# Nanobody mutations at the surface of a monooxygenase

Target, a monooxygenase from Paucilactobacillus (possibly one domain of it): MLKQISATFGSEEVLTKIVEQNPNRQFKFLQTTPQDTQLQLLDISGEPTIFKTPIEYQVLGHAGNNEFNGLFHFEFLKLDVDNQKVWQSAVNHDVLNNTLPEGMLSAYLLENKLHTNENVLLTTWISTNNLANWTDSLAFQNISMFNDGQSHYYQQNYSIVK

Starting nanobody, numbered sequentially along the chain: QVQLQESGGGLVQAGGSLRLSCAVSGITLRNAHYYWYRQAPGKQRELVAIIFPPGFPSYADSAKGRFTISRDNTKNTVYLQMDNLKPEDTAVYYCNAPTEDGEYWGQGTQVTVSS

In silico complex, binder last:
């Protein structure tokens, strides 16, 4: 069972060297989409991070496959304790313990290990159209009600780099 | 080579505002954490604010509610908006970018808040 994920960022050269130097690790090499403005390296091995400048996540919940492929959609929120409980409950109820939306491959509920009020919902998708249909849906509204300036809401899409 | 250059410091009266900029050159630093630190004479350097690579901010207690860190990835620039400045905010402010292959610092910019 995947319990933790870590991420780092860097140039293609730097991230490629990390992959080459750690052949026993399971990495996903990502870039922002549609504009290629940032590279991310995910370590999905479930082991403690080997990155020098990581973001480290605890996996609180998971639904769907474990292949980490397709279109990656990250939603970031900073929530106080009460709102965090409500938001995590909505994610669990409407996503993790429910029929996955059409085209959703997986969902991971993540929490920053060092800043436990910082939350991430990572979802993976067959297509941008499937993602758009979900974010436009009534099913998404219980989650998206927290997507405001007070939560420092941020989202970013990534695709896998060949 | 990577370079960070701060600007926007200066003399301001208490209650005033300043906007610091950290221009990055040499590589695309949208892939790094960006920190603002400050150091007053005779004191240890202290963290002020962080912006993580996805764009998510975090603040030291002394900065919460008064300072805002932000990033313009198209200009490769990080900002620190400082409002309601106090004399105790007087310090040299440093931009910092730790990365997987090195840690980079700017030269600092002086902020002086008069009473």
């Amino acid at each position: 069972m995947l319990k933790q994920i870590s991420a780092t960022f860097g140039s293609e050269e730097v991230l490629t060297k990390i992959v080459e130097q750690n052949p026993n690790r399971q990495f996903k090499f990502l870039q922002t989409t549609p504009q290629d403005t940032q590279l991310q390296l995910l370590d999905i091995s479930g082991e403690p991070t080997i990155f020098k400048t990581p973001i480290e996540y605890q996996v609180l919940g998971h639904a769907g496959n474990n292949e980490f492929n397709g279109l990656f959609h990250f939603e970031f929120l900073k929530l106080d304790v009460d709102n965090q409980k409500v938001w995590q409950s909505a994610v669990n109820h409407d996503v993790l313990n429910n029929t996955l939306p059409e085209g959703m491959l997986s969902a991971y509920l993540l929490e920053n290990k060092l800043h436990t009020n910082e939350n991430v919902l990572l979802t993976t998708w067959i297509s941008t159209n499937n993602l758009a249909n979900w974010t436009d849906s009534l099913a998404f509204q219980n989650i998206s009600m927290f997507n405001d300036g007070q939560s420092h809401y941020y989202q970013q899409n990534y695709s896998i780099v060949k | 080579q990577v370079q960070l250059q701060e600007s926007g410091g200066g003399l301001v009266q208490a209650g005033g505002s300043l906007r610091l900029s950290c221009a990055v050159s040499g590589i695309t630093l949208r892939n790094a954490h960006y920190y603002w630190y400050r150091q007053a004479p005779g004191k240890q350097r202290e963290l002020v604010a962080i912006i993580f690579p996805p764009g998510f901010p975090s603040y030291a207690d002394s900065a919460k509610g008064r300072f805002t860190i932000s990033r313009d990835n198209t200009k490769n620039t990080v900002y620190l908006q400082m409002d309601n400045l106090k004399p105790e905010d007087t310090a040299v402010y440093y931009c910092n970018a730790p990365t997987e292959d090195g840690e980079y610092w700017g030269q600092g910019t002086q902020v002086t808040v008069s009473s």

Every structure and binding effect described here was predicted by computation, not measured.

## 1. F52→Y, S58→D, D101→E

With F52→Y and S58→D in CDR2 and D101→E in CDR3, predicted affinity rose over the starting design. F52 had rested against target I55, whereas Y52 lay against target H115 and E118 and hydrogen-bonded to H115. D58 also bonded to H115, which serine had only grazed. E101 kept the contact with target V14. The new bonds to the histidine plausibly helped, though no mutation was tested alone. This mutant became the incumbent, the design to beat.

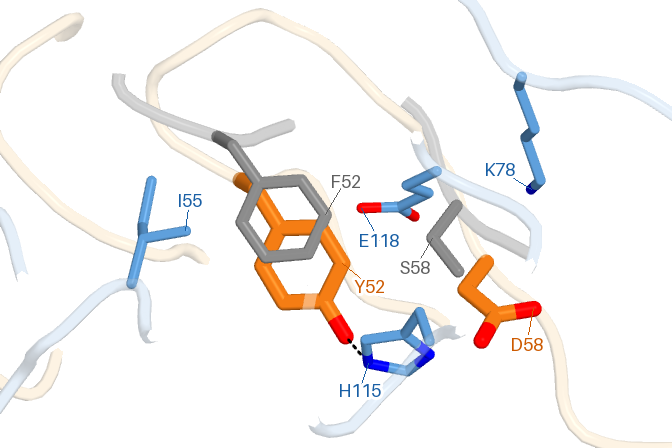
F52→Y and S58→D near target I55, K78, H115 and E118, with old side chains gray, new ones orange and target residues blue. These views use one predicted model apiece and draw its polar contacts as dashes; a bond that most other predictions lack is treated as absent in the text.

## 2. Y52→L, T99→N, E100→I

Combining Y52→L, T99→N and E100→I gave a far poorer predicted binder, which could not be placed reliably on the target. In the incumbent, CDR3's E100 lay against target T8, I18, F51 and K52, hydrogen-bonding to T8, T53 and the backbone of K52 and T53. Isoleucine's side chain cannot make such bonds, nor can leucine replace Y52's bond to target H115. T99 had little contact to lose.

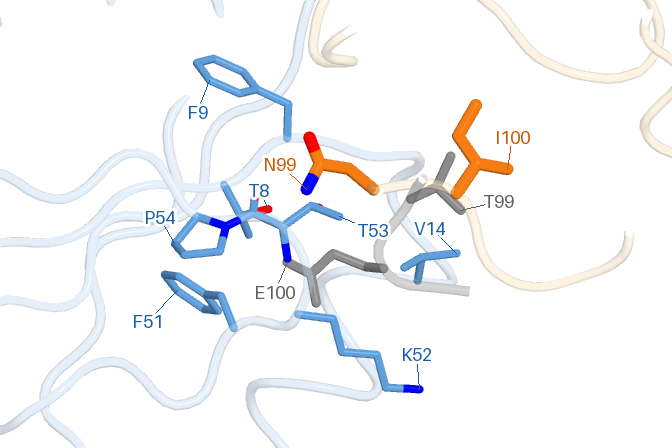
E100→I and T99→N overlaid on the incumbent's pose, near target T8, F51, K52 and T53.

## 3. D58→Q, E100→I

The mutant carrying D58→Q and E100→I came out far behind in the prediction, again without a dependable pose. Y52 was intact this time, and glutamine could in principle still hydrogen-bond to target H115 as D58 had. Suspicion therefore fell on the shared mutation, which put a branched hydrocarbon where a carboxylate had met the target's hydroxyls and backbone.

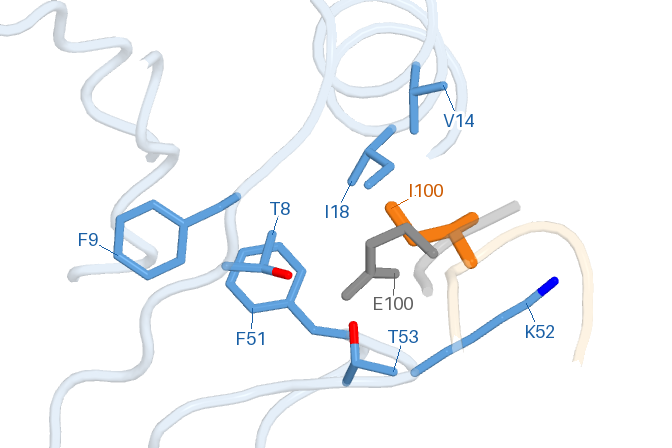
E100→I overlaid on the incumbent's pose, near target T8, I18, F51, K52 and T53.

## 4. Y52→I, F56→A

Predicted affinity fell with Y52→I and F56→A, both in CDR2. I52 made no lasting contact, giving up target H115 and E118. F56 had spread across target F76, L77, K78, E118 and H152, but alanine reached only H152. Both replacements were probably too short to cover these surfaces.

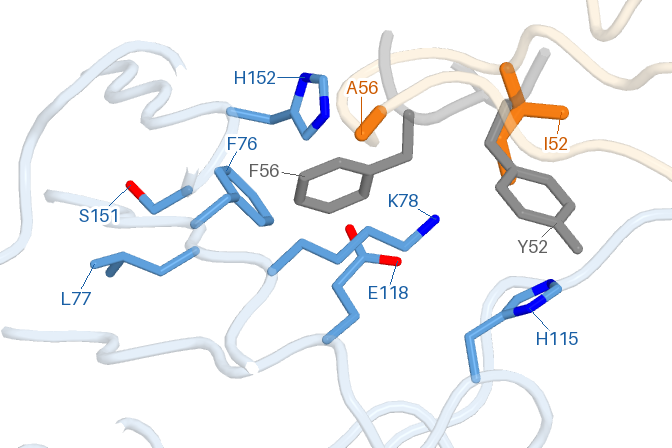
F56→A and Y52→I near target F76, L77, K78, H115, E118 and H152.

## 5. F56→Y, E100→Y

Tyrosines at two positions, F56→Y and E100→Y, made the nanobody much less likely to bind, by the model. No trustworthy pose emerged. The first mutation added only a hydroxyl to the ring beside target F76. The second swapped a flexible, charged side chain for a bulky, neutral ring, and seemed the likelier cause, since one hydroxyl would struggle to reproduce E100's hydrogen bonds.

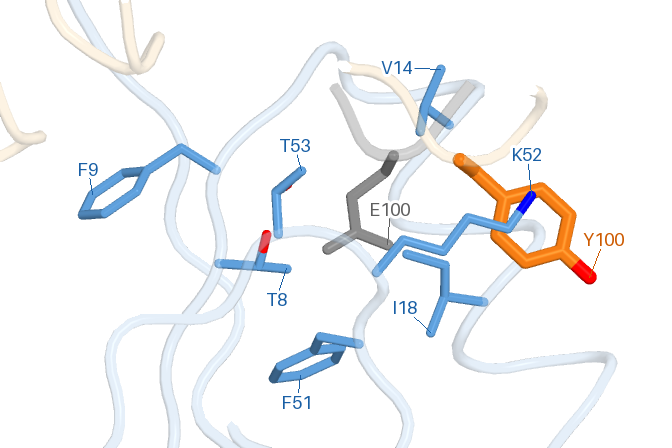
E100→Y overlaid on the incumbent's pose, near target T8, I18, K52 and T53.

## 6. E100→T, E101→F

The neighbouring CDR3 mutations E100→T and E101→F lowered predicted affinity sharply and left the pose uncertain. Threonine is polar, but it is uncharged and probably too short to reach E100's partners around target T8 and T53. Whether phenylalanine suited target V14, which E101 had touched, could not be judged separately.

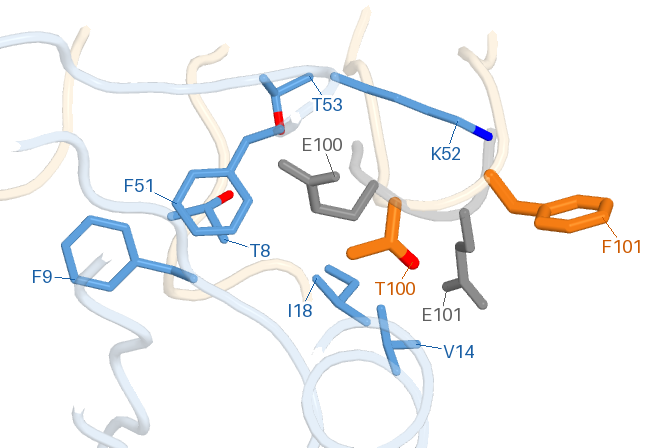
E100→T and E101→F overlaid on the incumbent's pose, near target T8, V14, K52 and T53.

## 7. N31→I, Y52→F

N31→I in CDR1, together with the reversion Y52→F, came out behind in the prediction. N31 had nestled against target F9 and G10, but isoleucine held no stable contact. Without the hydroxyl, F52 lost the bond to target H115 and merely brushed it. The nanobody's R30 also shifted, gaining a salt bridge to target D36 while losing hydrogen bonds to target T37, Q38 and Y154. Either mutation could have been responsible for the decline.

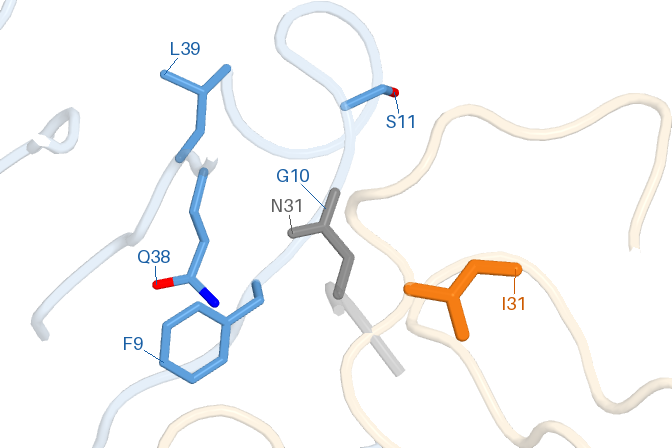
N31→I near target F9, G10, S11, Q38 and L39.

## 8. F56→E, P57→G, E100→R

The triple mutant F56→E, P57→G, E100→R was a much poorer predicted binder, with no convincing placement. Arginine reversed the charge at position 100, replacing hydrogen-bond acceptors with donors ill suited to the target's backbone NH groups. Glutamate at 56 brought a charge to a site including target F76 and the acidic E118. Glycine removed the proline ring that had touched target H152, and may have loosened CDR2. All three were plausible liabilities.

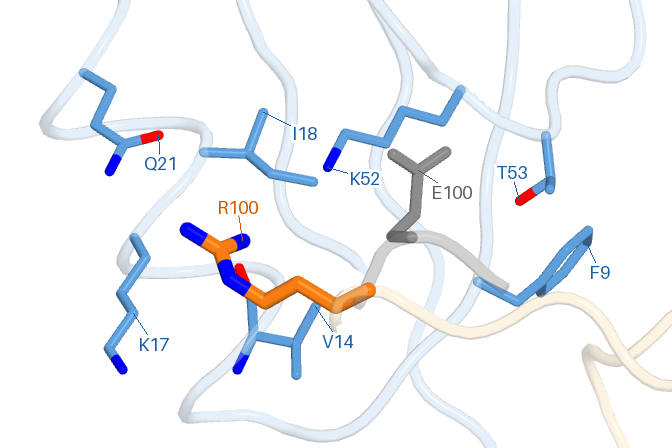
E100→R overlaid on the incumbent's pose, near target K17, I18, K52 and T53.

## 9. F56→M, P98→D

F56→M in CDR2 and P98→D in CDR3 produced a better predicted binder. Methionine kept phenylalanine's contacts with target F76, L77, E118 and H152, losing only K78, so a flexible hydrophobic chain could apparently stand in for the ring. D98 settled against target T53, which proline had scarcely reached. In CDR1, H33 also came to rest on target T53, while R30 and N31 gained hydrogen bonds to target Q38. The benefit could not be assigned to either mutation, and both were carried forward in the new incumbent.

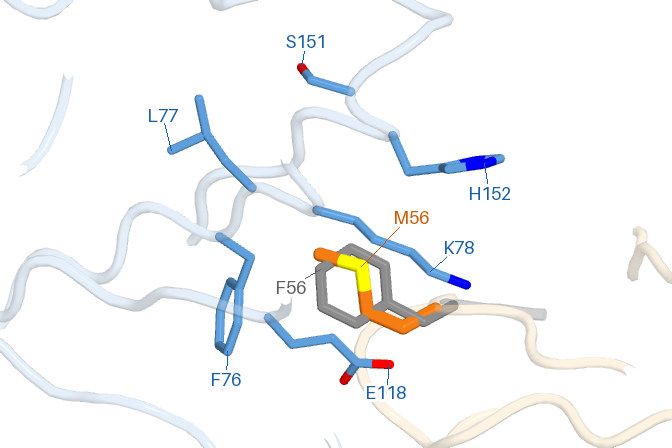
F56→M near target F76, L77, K78, E118 and H152.

## 10. N31→F, P53→A

Against the new incumbent, N31→F with P53→A was less likely to bind, by the model. F31 touched target G10 and S11 but gave up asparagine's contact with F9 and hydrogen bond to Q38. In CDR2, A53 kept target F9 and gained a backbone bond to Q38, but lost proline's contact with I55. The nanobody's R30 also lost bonds to target Q38, Y154 and Q156, suggesting that the cost spread beyond the mutated residues.

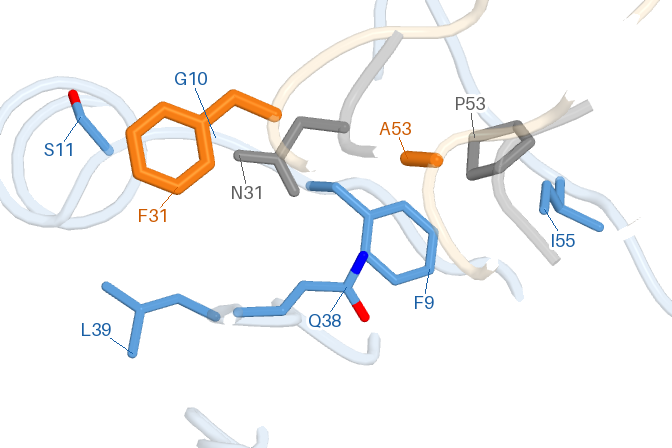
N31→F and P53→A near target F9, G10, S11, Q38 and I55.

## 11. H33→R, Y52→G

Introducing H33→R and Y52→G reduced predicted affinity. Histidine had lain against target T53 and hydrogen-bonded to its backbone, while the longer arginine only skimmed target T53, P54 and I55. Glycine left no side chain to meet target H115 and E118. Either loss could explain the result.

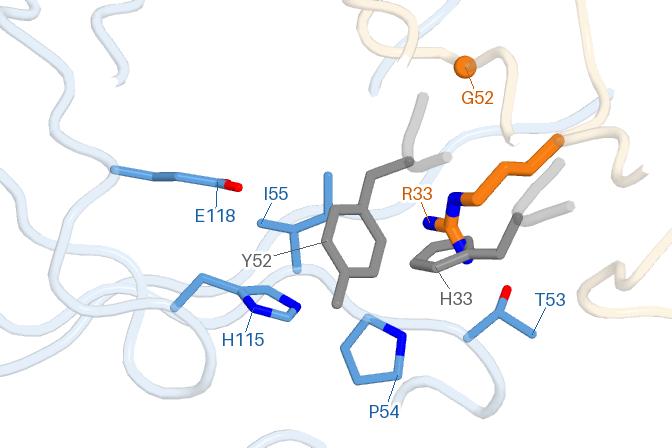
H33→R and Y52→G near target T53, P54, I55, H115 and E118.

## 12. P54→V, E100→I

When P54→V was paired with E100→I, predicted affinity fell steeply and the pose could not be established. P54 in CDR2 had sat against target I55 and F76, and valine kept its hydrophobic character but not its backbone constraint. E100→I had now accompanied a large drop with different partner mutations, strengthening the inference that the glutamate was an anchor.

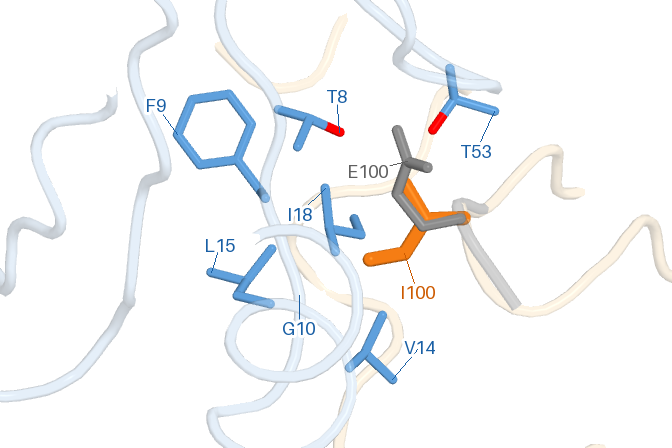
E100→I overlaid on the incumbent's pose, near target T8, V14, I18 and T53.

## 13. P54→E, T99→I

The P54→E, T99→I mutant finished far behind in the prediction. It had no reliable pose, even with E100 present. T99 had been only marginally in contact with target T53, so the more obvious problem was a carboxylate introduced against hydrophobic target I55 and F76, where shedding water would be costly. An effect of isoleucine on the shape of CDR3 remained possible.

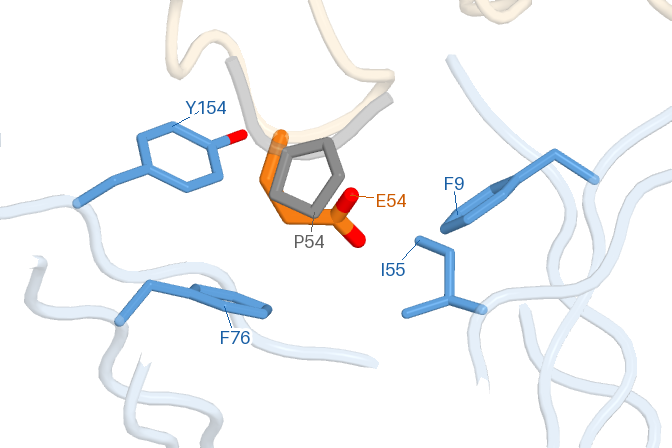
P54→E near target F9, I55, F76 and Y154.

## 14. N31→F, P54→Y, T99→G

Together, N31→F, P54→Y and T99→G made a poorer predicted binder. Y54 kept target I55 and F76, added F9 and hydrogen-bonded to E118, so this site could apparently accommodate a ring. G99, like threonine, hardly met the target. However, F31 again lacked the bond to target Q38, and the neighbouring R30 lost bonds to target Q38 and Y154. Those losses may have outweighed the tyrosine's new contacts.

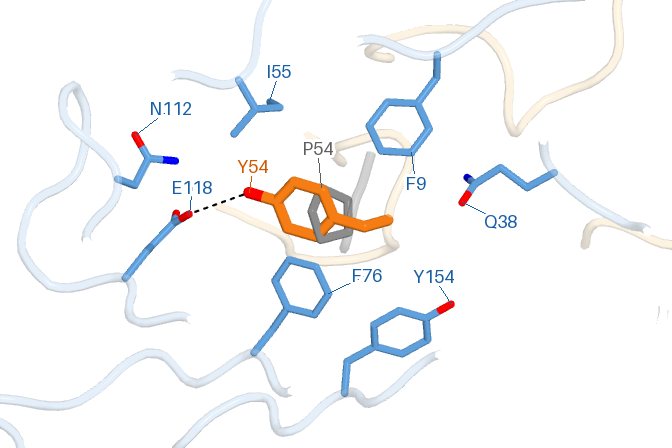
P54→Y near target F9, I55, F76, E118 and Y154.

## 15. L29→V, N31→F, P54→Y

With L29→V, N31→F and P54→Y, the nanobody was less likely to bind, by the model. Neither leucine nor valine at CDR1 position 29 made lasting target contact. Y54 lay against target I55, F76 and Y154, this time without bonding to E118. F31 touched target Q38 but could not hydrogen-bond to it, and the nanobody's R30 lost a bond there too, again pointing to the value of polar partners for that glutamine.

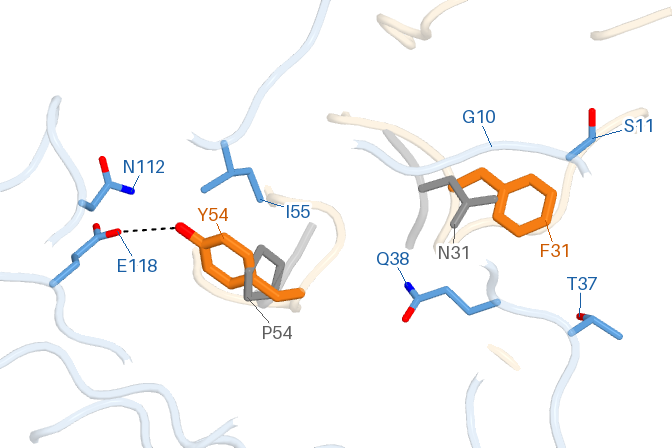
N31→F and P54→Y near target G10, S11, Q38, I55 and E118.

## 16. N31→F, P53→A, P54→Y

Predicted affinity dropped a long way with N31→F, P53→A and P54→Y. Y54 covered target F9, I55 and F76, but F31 lost the bond to target Q38, A53 lost target I55, and the nanobody's R30 lost bonds to target Q38, Y154 and Q156. These losses resembled those of mutant 10 and did not explain the larger fall. Removing both adjacent prolines may have left CDR2 less well preorganized.

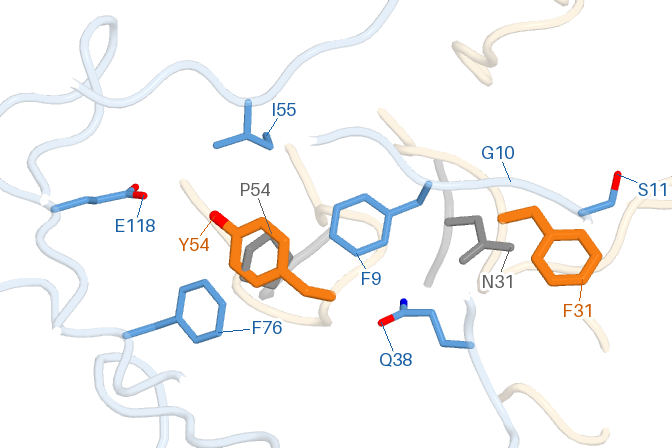
P54→Y and N31→F near target F9, G10, Q38, I55 and F76.

## 17. R30→P, D58→L

The pair R30→P and D58→L came out behind in the prediction. Arginine's long side chain had hydrogen-bonded to target T37, Q38, Y154 and Q156, whereas proline retained only the backbone bond to Q38. L58 still touched target H115 but could not hydrogen-bond to it. Both mutations removed polar interactions, the probable reason for the decline.

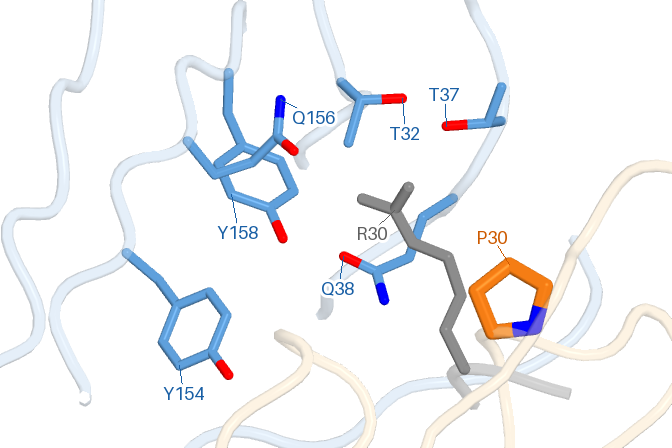
R30→P near target T37, Q38, Y154 and Q156.

## What this target wants from a binder

Mutant 9 was the best design overall, carrying F52→Y, F56→M, S58→D, P98→D and D101→E. It was a far better predicted binder than the start, with a confidently modelled interface.

Final nanobody: QVQLQESGGGLVQAGGSLRLSCAVSGITLRNAHYYWYRQAPGKQRELVAIIYPPGMPDYADSAKGRFTISRDNTKNTVYLQMDNLKPEDTAVYYCNADTEEGEYWGQGTQVTVSS

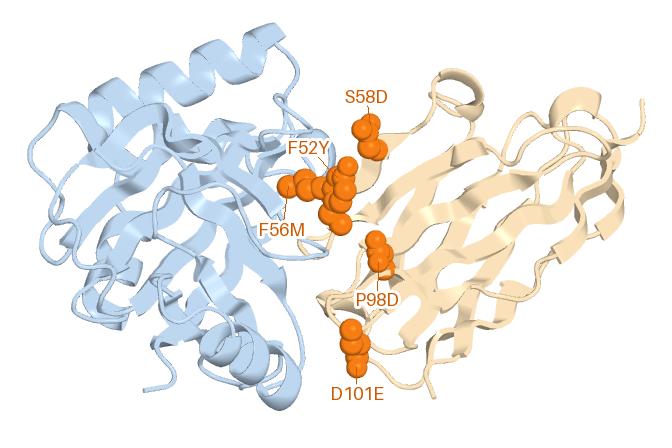
The final complex, with the target pale blue, the nanobody pale orange and side chains that differ from the start as orange spheres.

Because mutations always came in groups, the preferences at single positions are inferences. The predictions most strongly favored keeping CDR3's E100, a long acidic side chain bonding to target T8, T53 and the K52–T53 backbone. Every mutant with isoleucine, tyrosine, threonine or arginine there fell far behind. The best design also had D98 against target T53 and E101 against target V14.

In CDR2, the predictions favored Y52 and D58 as hydrogen-bonding partners for target H115, and a sizeable hydrophobic residue, methionine in the best design, at 56 beside target F76 and L77. They also favored keeping P53 and P54 against target F9, I55 and F76. In CDR1, they favored polar side chains: R30 for target T37, Q38, Y154 and Q156, N31 for target Q38, and H33 for the backbone of target T53.

The changes to avoid, by the model, were replacing these hydrogen-bonding residues with hydrophobic ones, shrinking 52 or 56, putting an acid at 54 or 56, and removing both P53 and P54.